Designing a minibinder against muconolactone delta-isomerase

The starting design was a 77-residue minibinder whose first two helices were joined by a proline-rich loop. It had no reliably modelled position on its target, muconolactone delta-isomerase from Bacteroidota. All structures and binding changes described here were computed predictions, not measurements.

Target sequence: MKFFSFIFPLLFSFLVSHAQENAQNTPSDSLMITIFMKHHQDKNIEELREIRNQNGFLENFPPPSAKVVNWYVMMGIGQVVTLRIPASELRTLNMAVEKSVWGAFSTEFYPTYDLYPHIRQAKEELSDKQP

Starting binder sequence: SDPIFEFILHHAKQVFESYKEMGPPPFVPRVLLAGLLAGLAIWKDERGKELMREVIDFSDDDPKLKFRAQQALKNAN

Co-folded model of the target and the binder:
């Protein structure tokens, strides 16, 4: 049974479209956060999977108030996920990370700005000014 | 006005308000706030520096955040 191959493309398309609409046209009390979930260097993949399963990673992370914008494997590092979440829910995110992520991963958190719409607009303005 | 600067300033203020409302300072809001302040320092703007001073003044019992905010203020000058 291949849960990832069927569900992943549908969820990815929905999340990208939804996040893009929210970022373009709405003043937002939510922010994007990119989380690097780096593999502990002293553990193999089977150990990491077991710790992750024991901590309920798939059940508890991310919290329901967060929307997944992207979730990647970054070769040589681990997993990289970008979430959109209201600032009022950062305690909830913190609790989910402590409970279900830190057992298997070390983490870094970076506030994230979606620069591409700005770049696209700037390129259009430059093109309009050139003969 | 620079829309990237305005975005960072807006969210830094929102995260700071959330941070102040929590009990013992939690790790995730602290590191996010520190990152947002580091980003603000790039513009060397007085509104960013004002927020950094506010965070410094609030964070006497959080030396890691206080240090990060002081570094951001130094870098903003």
């Amino acid at each position: 049974m291949k849960f990832f191959s069927f569900i992943f493309p549908l969820l990815f398309s929905f999340l990208v479209s939804h996040a893009q609409e929210n970022a373009q046209n709405t003043p937002s009390d939510s922010l994007m956060i990119t989380i690097f979930m780096k593999h502990h260097q002293d553990k193999n993949i089977e150990e990491l999977r077991e710790i992750r399963n024991q901590n309920g990673f798939l059940e508890n992370f991310p919290p329901p108030s967060a929307k997944v914008v992207n979730w990647y494997v970054m070769m040589g590092i681990g997993q990289v996920v970008t979430l959109r979440i209201p600032a009022s829910e950062l305690r909830t995110l913190n609790m989910a990370v402590e409970k279900s992520v830190w057992g298997a991963f070390s983490t870094e958190f970076y506030p994230t700005y979606d620069l591409y719409p700005h770049i696209r607009q700037a390129k259009e303005e430059l093109s309009d000014k050139q003969p | 006005s620079d829309p990237i600067f305005e975005f960072i300033l807006h969210h830094a203020k929102q995260v700071f308000e959330s941070y102040k409302e929590m009990g013992p300072p939690p790790f995730v809001p602290r590191v996010l706030l520190a990152g947002l302040l580091a980003g603000l320092a790039i513009w060397k703007d007085e509104r960013g520096k004002e927020l950094m001073r506010e965070v410094i003044d609030f964070s006497d019992d959080d030396p890691k955040l206080k240090f990060r905010a002081q570094q951001a203020l130094k870098n903003a000058n």

Each candidate was made from, and compared with, the best design up to that point, called the reference.

1. The first candidate changed glutamine 14 to leucine in the binder's first helix, where no contacts could yet be assigned. The mutation was predicted to leave the binder about as potent at binding the target as the reference. Its placement remained uncertain, so a more hydrophobic side chain here was apparently not enough to settle it. The starting design stayed the reference.

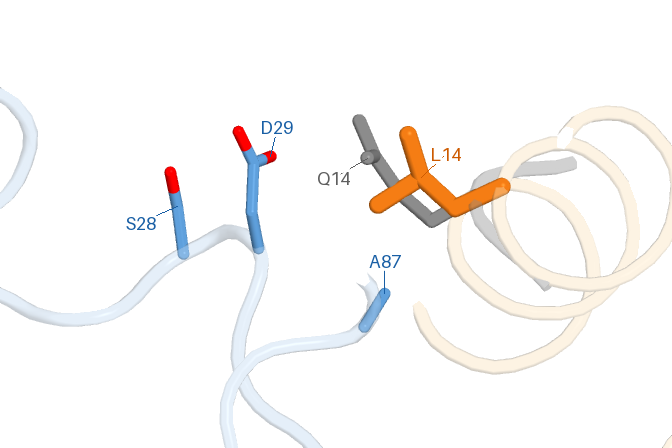
Glutamine 14 to leucine with target Ser28, Asp29 and Ala87, showing the old side chain in gray, the new one in orange and target residues in blue. These views use one predicted model apiece and draw its polar contacts as dashes; only those that persist from model to model count as bonds in the text.

2. One turn along the helix, this candidate changed serine 18 to valine, again with no dependable contacts to start from. Predicted binding moved upward. Val18 lay at the edge of contact with target Ala87 and Leu90, and a small nonpolar group may have suited that patch better than a hydroxyl. The mutation was carried forward.

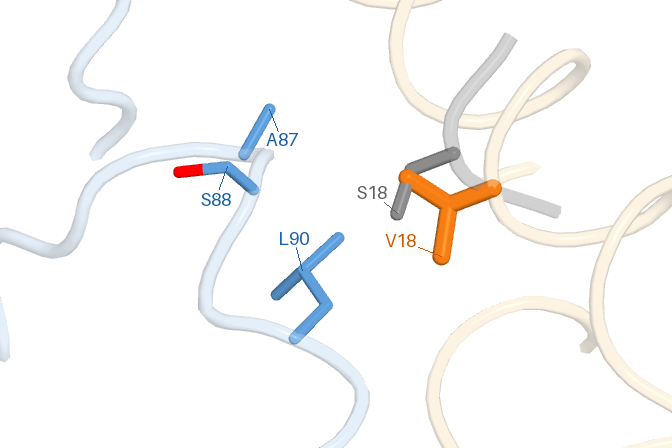
Serine 18 to valine, with target Ala87, Ser88 and Leu90.

3. In the second helix, binder Gly35 grazed target Pro111. With glycine 35 to aspartate, the modelled hold on the target loosened. The binder could no longer be placed with confidence, perhaps because a charged side chain had neither room nor a polar partner beside the proline ring. Glycine was retained.

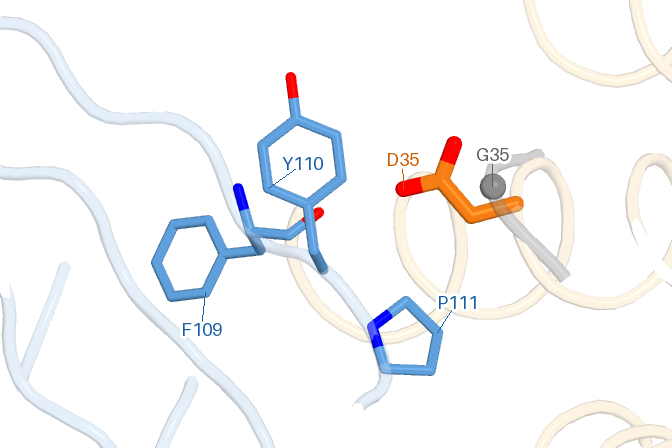
Glycine 35 to aspartate, with target Phe109, Tyr110 and Pro111.

4. The mutation of proline 26 to glycine altered a loop residue in marginal contact with target Asn94. It was predicted to make the binder more potent than the reference. Gly26 made similarly faint contact, so the contacts did not explain the gain, although a more flexible loop might have helped neighboring residues settle. This candidate became the reference.

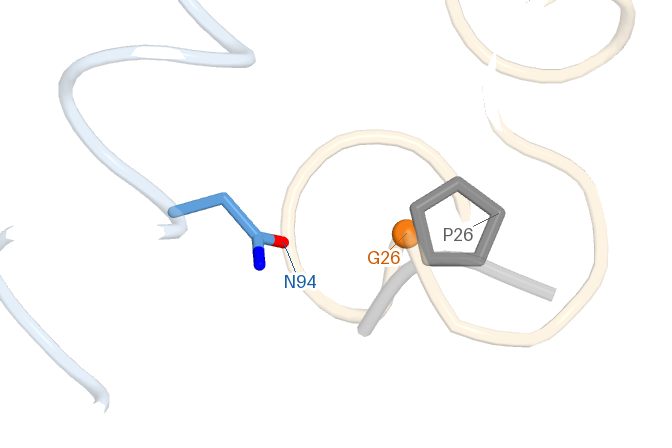
Proline 26 to glycine, with target Asn94.

5. Early in the second helix, proline 29 to aspartate replaced another residue that only brushed target Asn94. Computed binding fell sharply, and the binder lost its defined position. Proline restricts the backbone, and that rigidity may have mattered more than its slight contact. The reference kept Pro29.

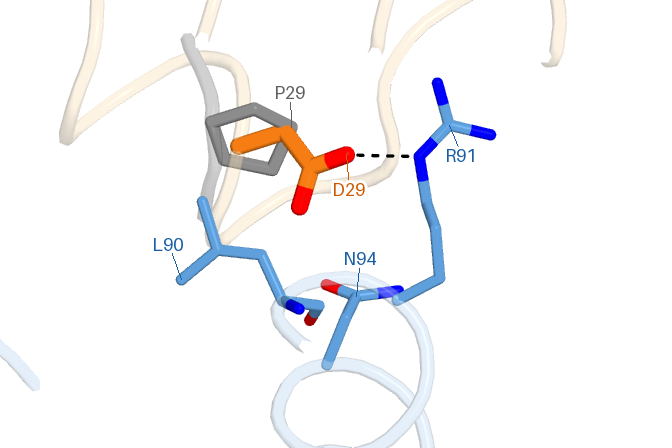
Proline 29 to aspartate, with target Leu90, Arg91 and Asn94.

6. This candidate combined isoleucine 4 to leucine, phenylalanine 7 to glutamate and glutamine 14 to leucine. Binder Ile4 and Phe7 had rested against target Tyr113, and binder Gln14 against target Ala87. The predicted hold tightened greatly. Leu4 and Glu7 still met the tyrosine, while Leu14 reached target Asp29 as well as Ala87. Binder Ile8 and His11 also gained packing against target Tyr113, with His11 adding a hydrogen bond to it, which suggested a better seated first helix. No single mutation could take the credit, since Leu14 had been tried alone only in a binder with no settled position. All three were carried forward.

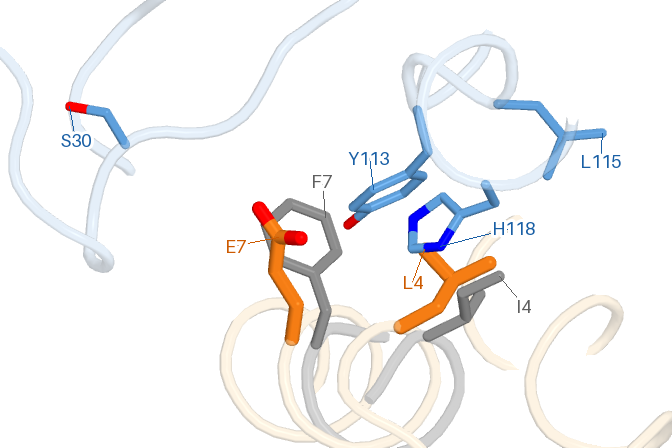
Isoleucine 4 to leucine and phenylalanine 7 to glutamate, with target Ser30, Tyr113, Leu115 and His118.

7. Binder Val18 now skimmed target Ala87, Leu90 and Arg91. Changing valine 18 to phenylalanine was predicted to render the binder far less potent. The ring packed against target Ala87 and Ser88, but binder Leu32 lost its contact with target Phe109. The added bulk may have made a local contact at the price of shifting the second helix. Valine stayed.

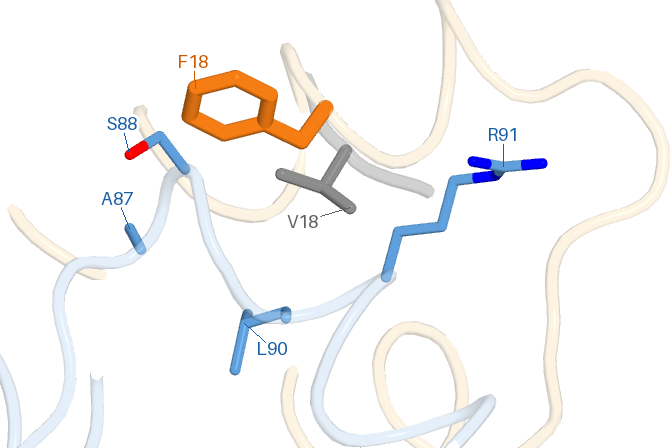
Valine 18 to phenylalanine, with target Ala87, Ser88, Leu90 and Arg91.

8. This candidate changed proline 29 to asparagine, where the proline still lay lightly against target Asn94. The direction of predicted binding was steeply downward. Asn29 scarcely reached target Leu90, and binder Leu32 again came away from target Phe109. Because neutral asparagine and charged aspartate both fared badly, loss of the proline ring was a likelier cause than charge alone. The mutation was dropped.

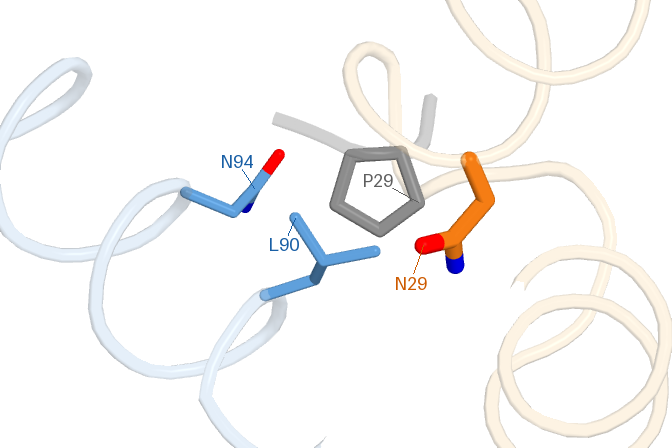
Proline 29 to asparagine, with target Leu90 and Asn94.

9. Binder Val31 made only glancing contact with target Phe109. With valine 31 to alanine, the computed hold tightened. The smaller residue packed against that ring, the backbone of binder Pro25 gained a hydrogen bond to target Asn94, and binder Phe27 gained packing against target Asn94 and Val97. Alanine favors helices and takes little space, so it probably let this helix sit closer. This candidate became the reference.

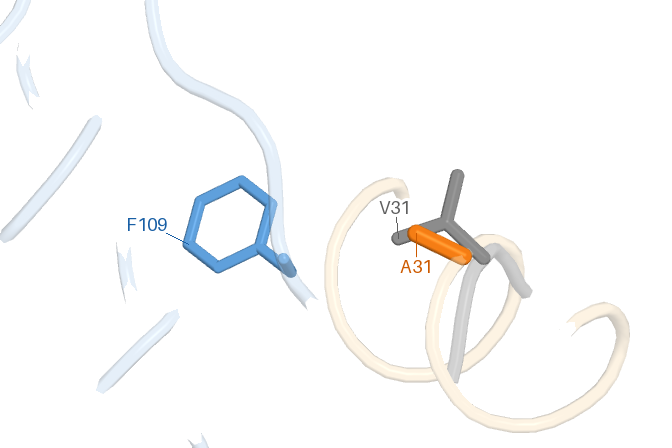
Valine 31 to alanine, with target Phe109.

10. Three mutations came together: glutamate 7 to lysine, valine 28 to isoleucine and isoleucine 42 to leucine. Glu7 had leaned on target Tyr113, Val28 had met target Asn94 and Phe109 with a backbone hydrogen bond to the former, and Ile42 had no lasting target contact. The candidate was predicted to be about as potent as the reference. Ile28 kept the valine's contacts and added target Leu93 and Val97, Lys7 stayed on the tyrosine, and Leu42 remained unengaged. The mutations may each have been neutral or may have offset one another. None was kept.

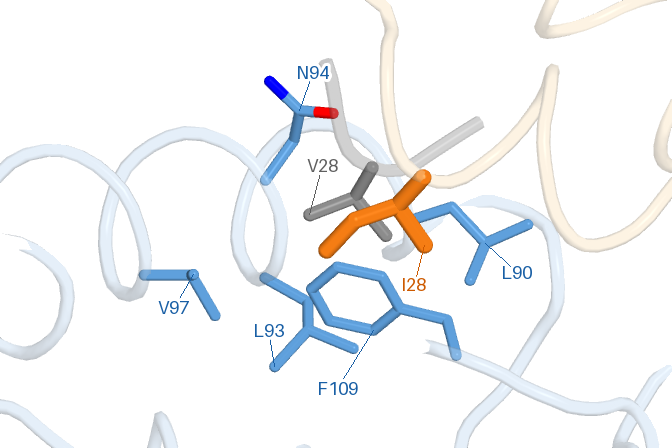
Valine 28 to isoleucine, with target Leu90, Leu93, Asn94, Val97 and Phe109.

11. The mutation of leucine 32 to isoleucine reshaped a side chain nestled among target Ile33, Leu90, Phe109, Tyr110 and Pro111. Predicted binding showed no clear movement. Ile32 kept all these partners except Leu90. Binder His10 gained a hydrogen bond to the backbone of target Ser28, while binder Pro25 lost its bond to target Asn94. This hydrophobic patch seemed to accept either isomer, and leucine remained.

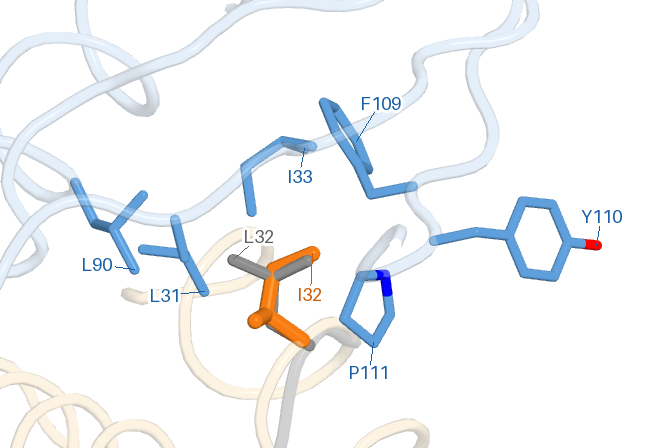
Leucine 32 to isoleucine, with target Leu31, Ile33, Leu90, Phe109, Tyr110 and Pro111.

12. At the end of the first helix, binder Met22 lay against target Arg91 and Asn94. With methionine 22 to asparagine, the modelled hold loosened. Asn22 only grazed the arginine. Binder Val18 and Tyr19 gained backbone hydrogen bonds to that arginine, and Val18 packed against it, but binder Pro25 and Ala31 lost their respective contacts with target Asn94 and Phe109. The short polar side chain probably could not replace methionine's long nonpolar surface, letting the binder shift. Methionine was retained.

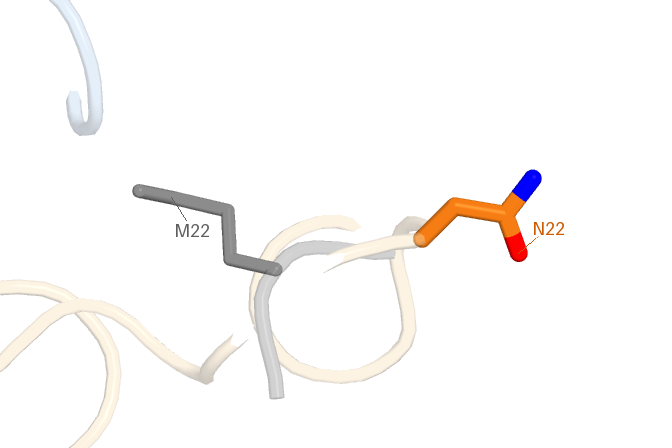
Methionine 22 to asparagine, with the old binder superimposed on the new pose and no target residue near enough to draw.

13. Binder His10 packed against target Pro27 and hydrogen-bonded to target Asp29. Changing histidine 10 to tyrosine left the expected potency about equal to that of the reference. Tyr10 preserved both interactions and added packing against the aspartate, while binder Glu7 reached target Pro27. Either polar aromatic side chain could apparently do this job, and the reference stood.

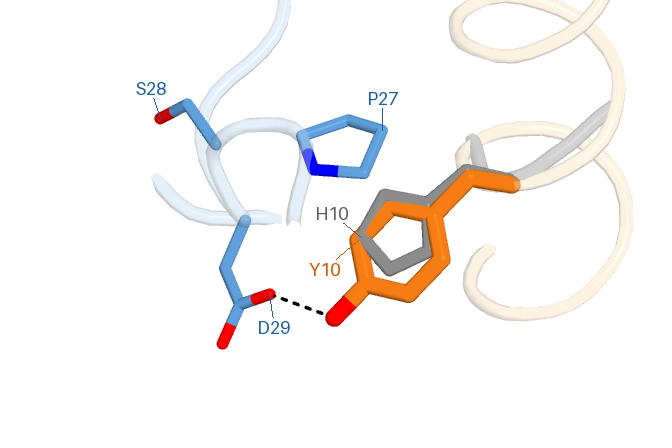
Histidine 10 to tyrosine, with target Pro27, Ser28 and Asp29.

14. This candidate joined glutamate 7 to methionine, histidine 11 to glutamate and leucine 14 to isoleucine. Glu7 had touched target Tyr113, and Leu14 had touched target Asp29 and Ala87. His11 had packed against target Leu31 and Tyr113, with hydrogen bonds to that tyrosine and to the backbone of target Ser28 and Ser30. Computed binding dropped a long way. Met7 still met the tyrosine, but Glu11 lacked the bonds to the target backbone and Ile14 made only faint contact. Binder His10, Val15 and Leu36 lost packing against target Pro27, Leu90 and Tyr113 respectively, although binder Val18 picked up target Leu90. Disruption of the histidine's network was a plausible cause, but no candidate isolated it. All three mutations were discarded.

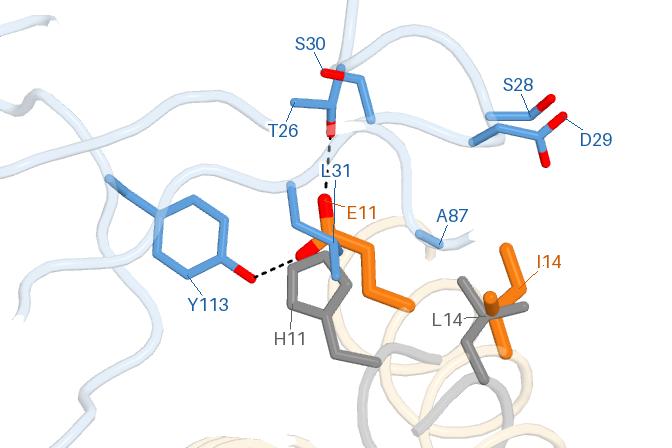
Histidine 11 to glutamate and leucine 14 to isoleucine, with target Thr26, Ser28, Asp29, Ser30, Leu31, Ala87 and Tyr113.

15. In the loop, binder Pro25 hydrogen-bonded through its backbone to target Asn94. With proline 25 to lysine, the predicted hold was essentially unchanged. Lys25 made the same bond, presumably because a backbone carbonyl is available with either side chain. Proline stayed.

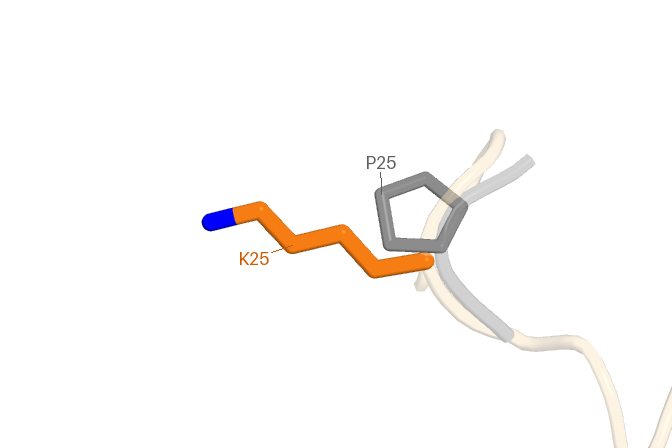
Proline 25 to lysine, with no target residue near enough to draw.

16. The mutation of glutamate 7 to asparagine shortened and neutralized a side chain resting on target Tyr113. The binder was predicted to be about as potent as the reference. Asn7 made only passing contact with target Thr26, Pro27, Ser28 and Tyr113, suggesting that close packing from this position was dispensable. The reference was unchanged.

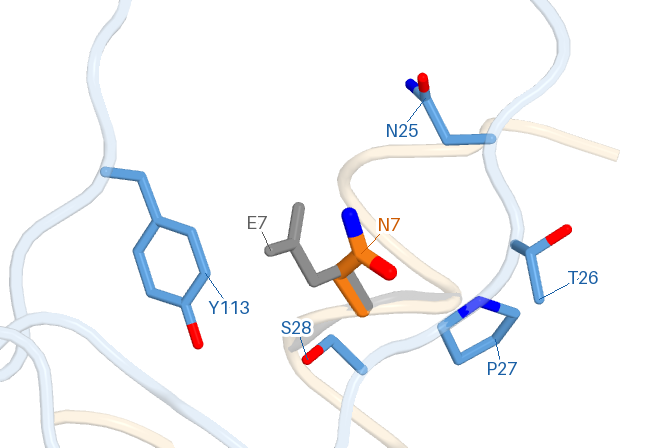
Glutamate 7 to asparagine, with the old binder superimposed on the new pose beside target Asn25, Thr26, Pro27, Ser28 and Tyr113.

The best design overall was candidate 9, which was predicted to bind far better than the start. It carried isoleucine 4 to leucine, phenylalanine 7 to glutamate, glutamine 14 to leucine, serine 18 to valine, proline 26 to glycine and valine 31 to alanine.

Final binder sequence: SDPLFEEILHHAKLVFEVYKEMGPPGFVPRALLAGLLAGLAIWKDERGKELMREVIDFSDDDPKLKFRAQQALKNAN

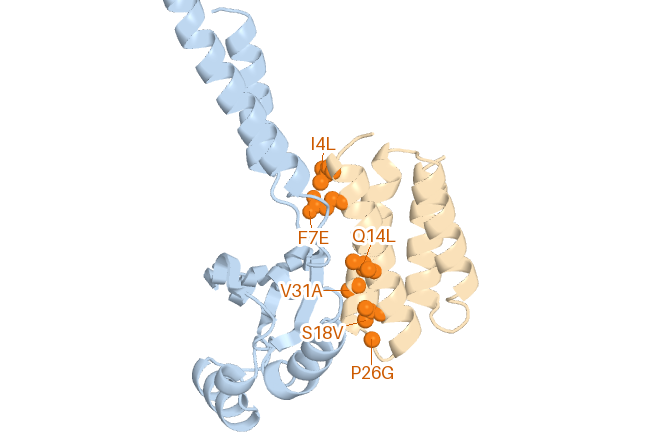
The whole final complex, with the target in pale blue, the binder in pale orange and side chains that differ from the start as orange spheres.

Along the binder's first helix, the predictions favored a mostly nonpolar face with a polar center. Binder Leu4 and Ile8 lay against target Tyr113, while binder His11 bridged that tyrosine and the target backbone at Ser28 and Ser30. Histidine or tyrosine at binder position 10 supplied a hydrogen bond to target Asp29. Farther along, binder Leu14, Val15 and the long Met22 covered target Ala87, Leu90, Arg91 and Asn94, with a compact valine preferred at position 18.

On the second helix, the predictions favored aromatic Phe27 and aliphatic Val28, Leu32 and Leu36 over the target's hydrophobic surface around Val97, Phe109 and Pro111. They also favored small residues at binder positions 26, 31 and 35, proline at 29, and backbone hydrogen bonds from positions 25, 27 and 28 to target Asn94. Binder positions 7 and 25 tolerated other side chains. The changes to avoid, as modelled, were a bulky ring at 18, a short polar residue at 22, aspartate or asparagine at 29, aspartate at 35, and the combination of Met7, Glu11 and Ile14.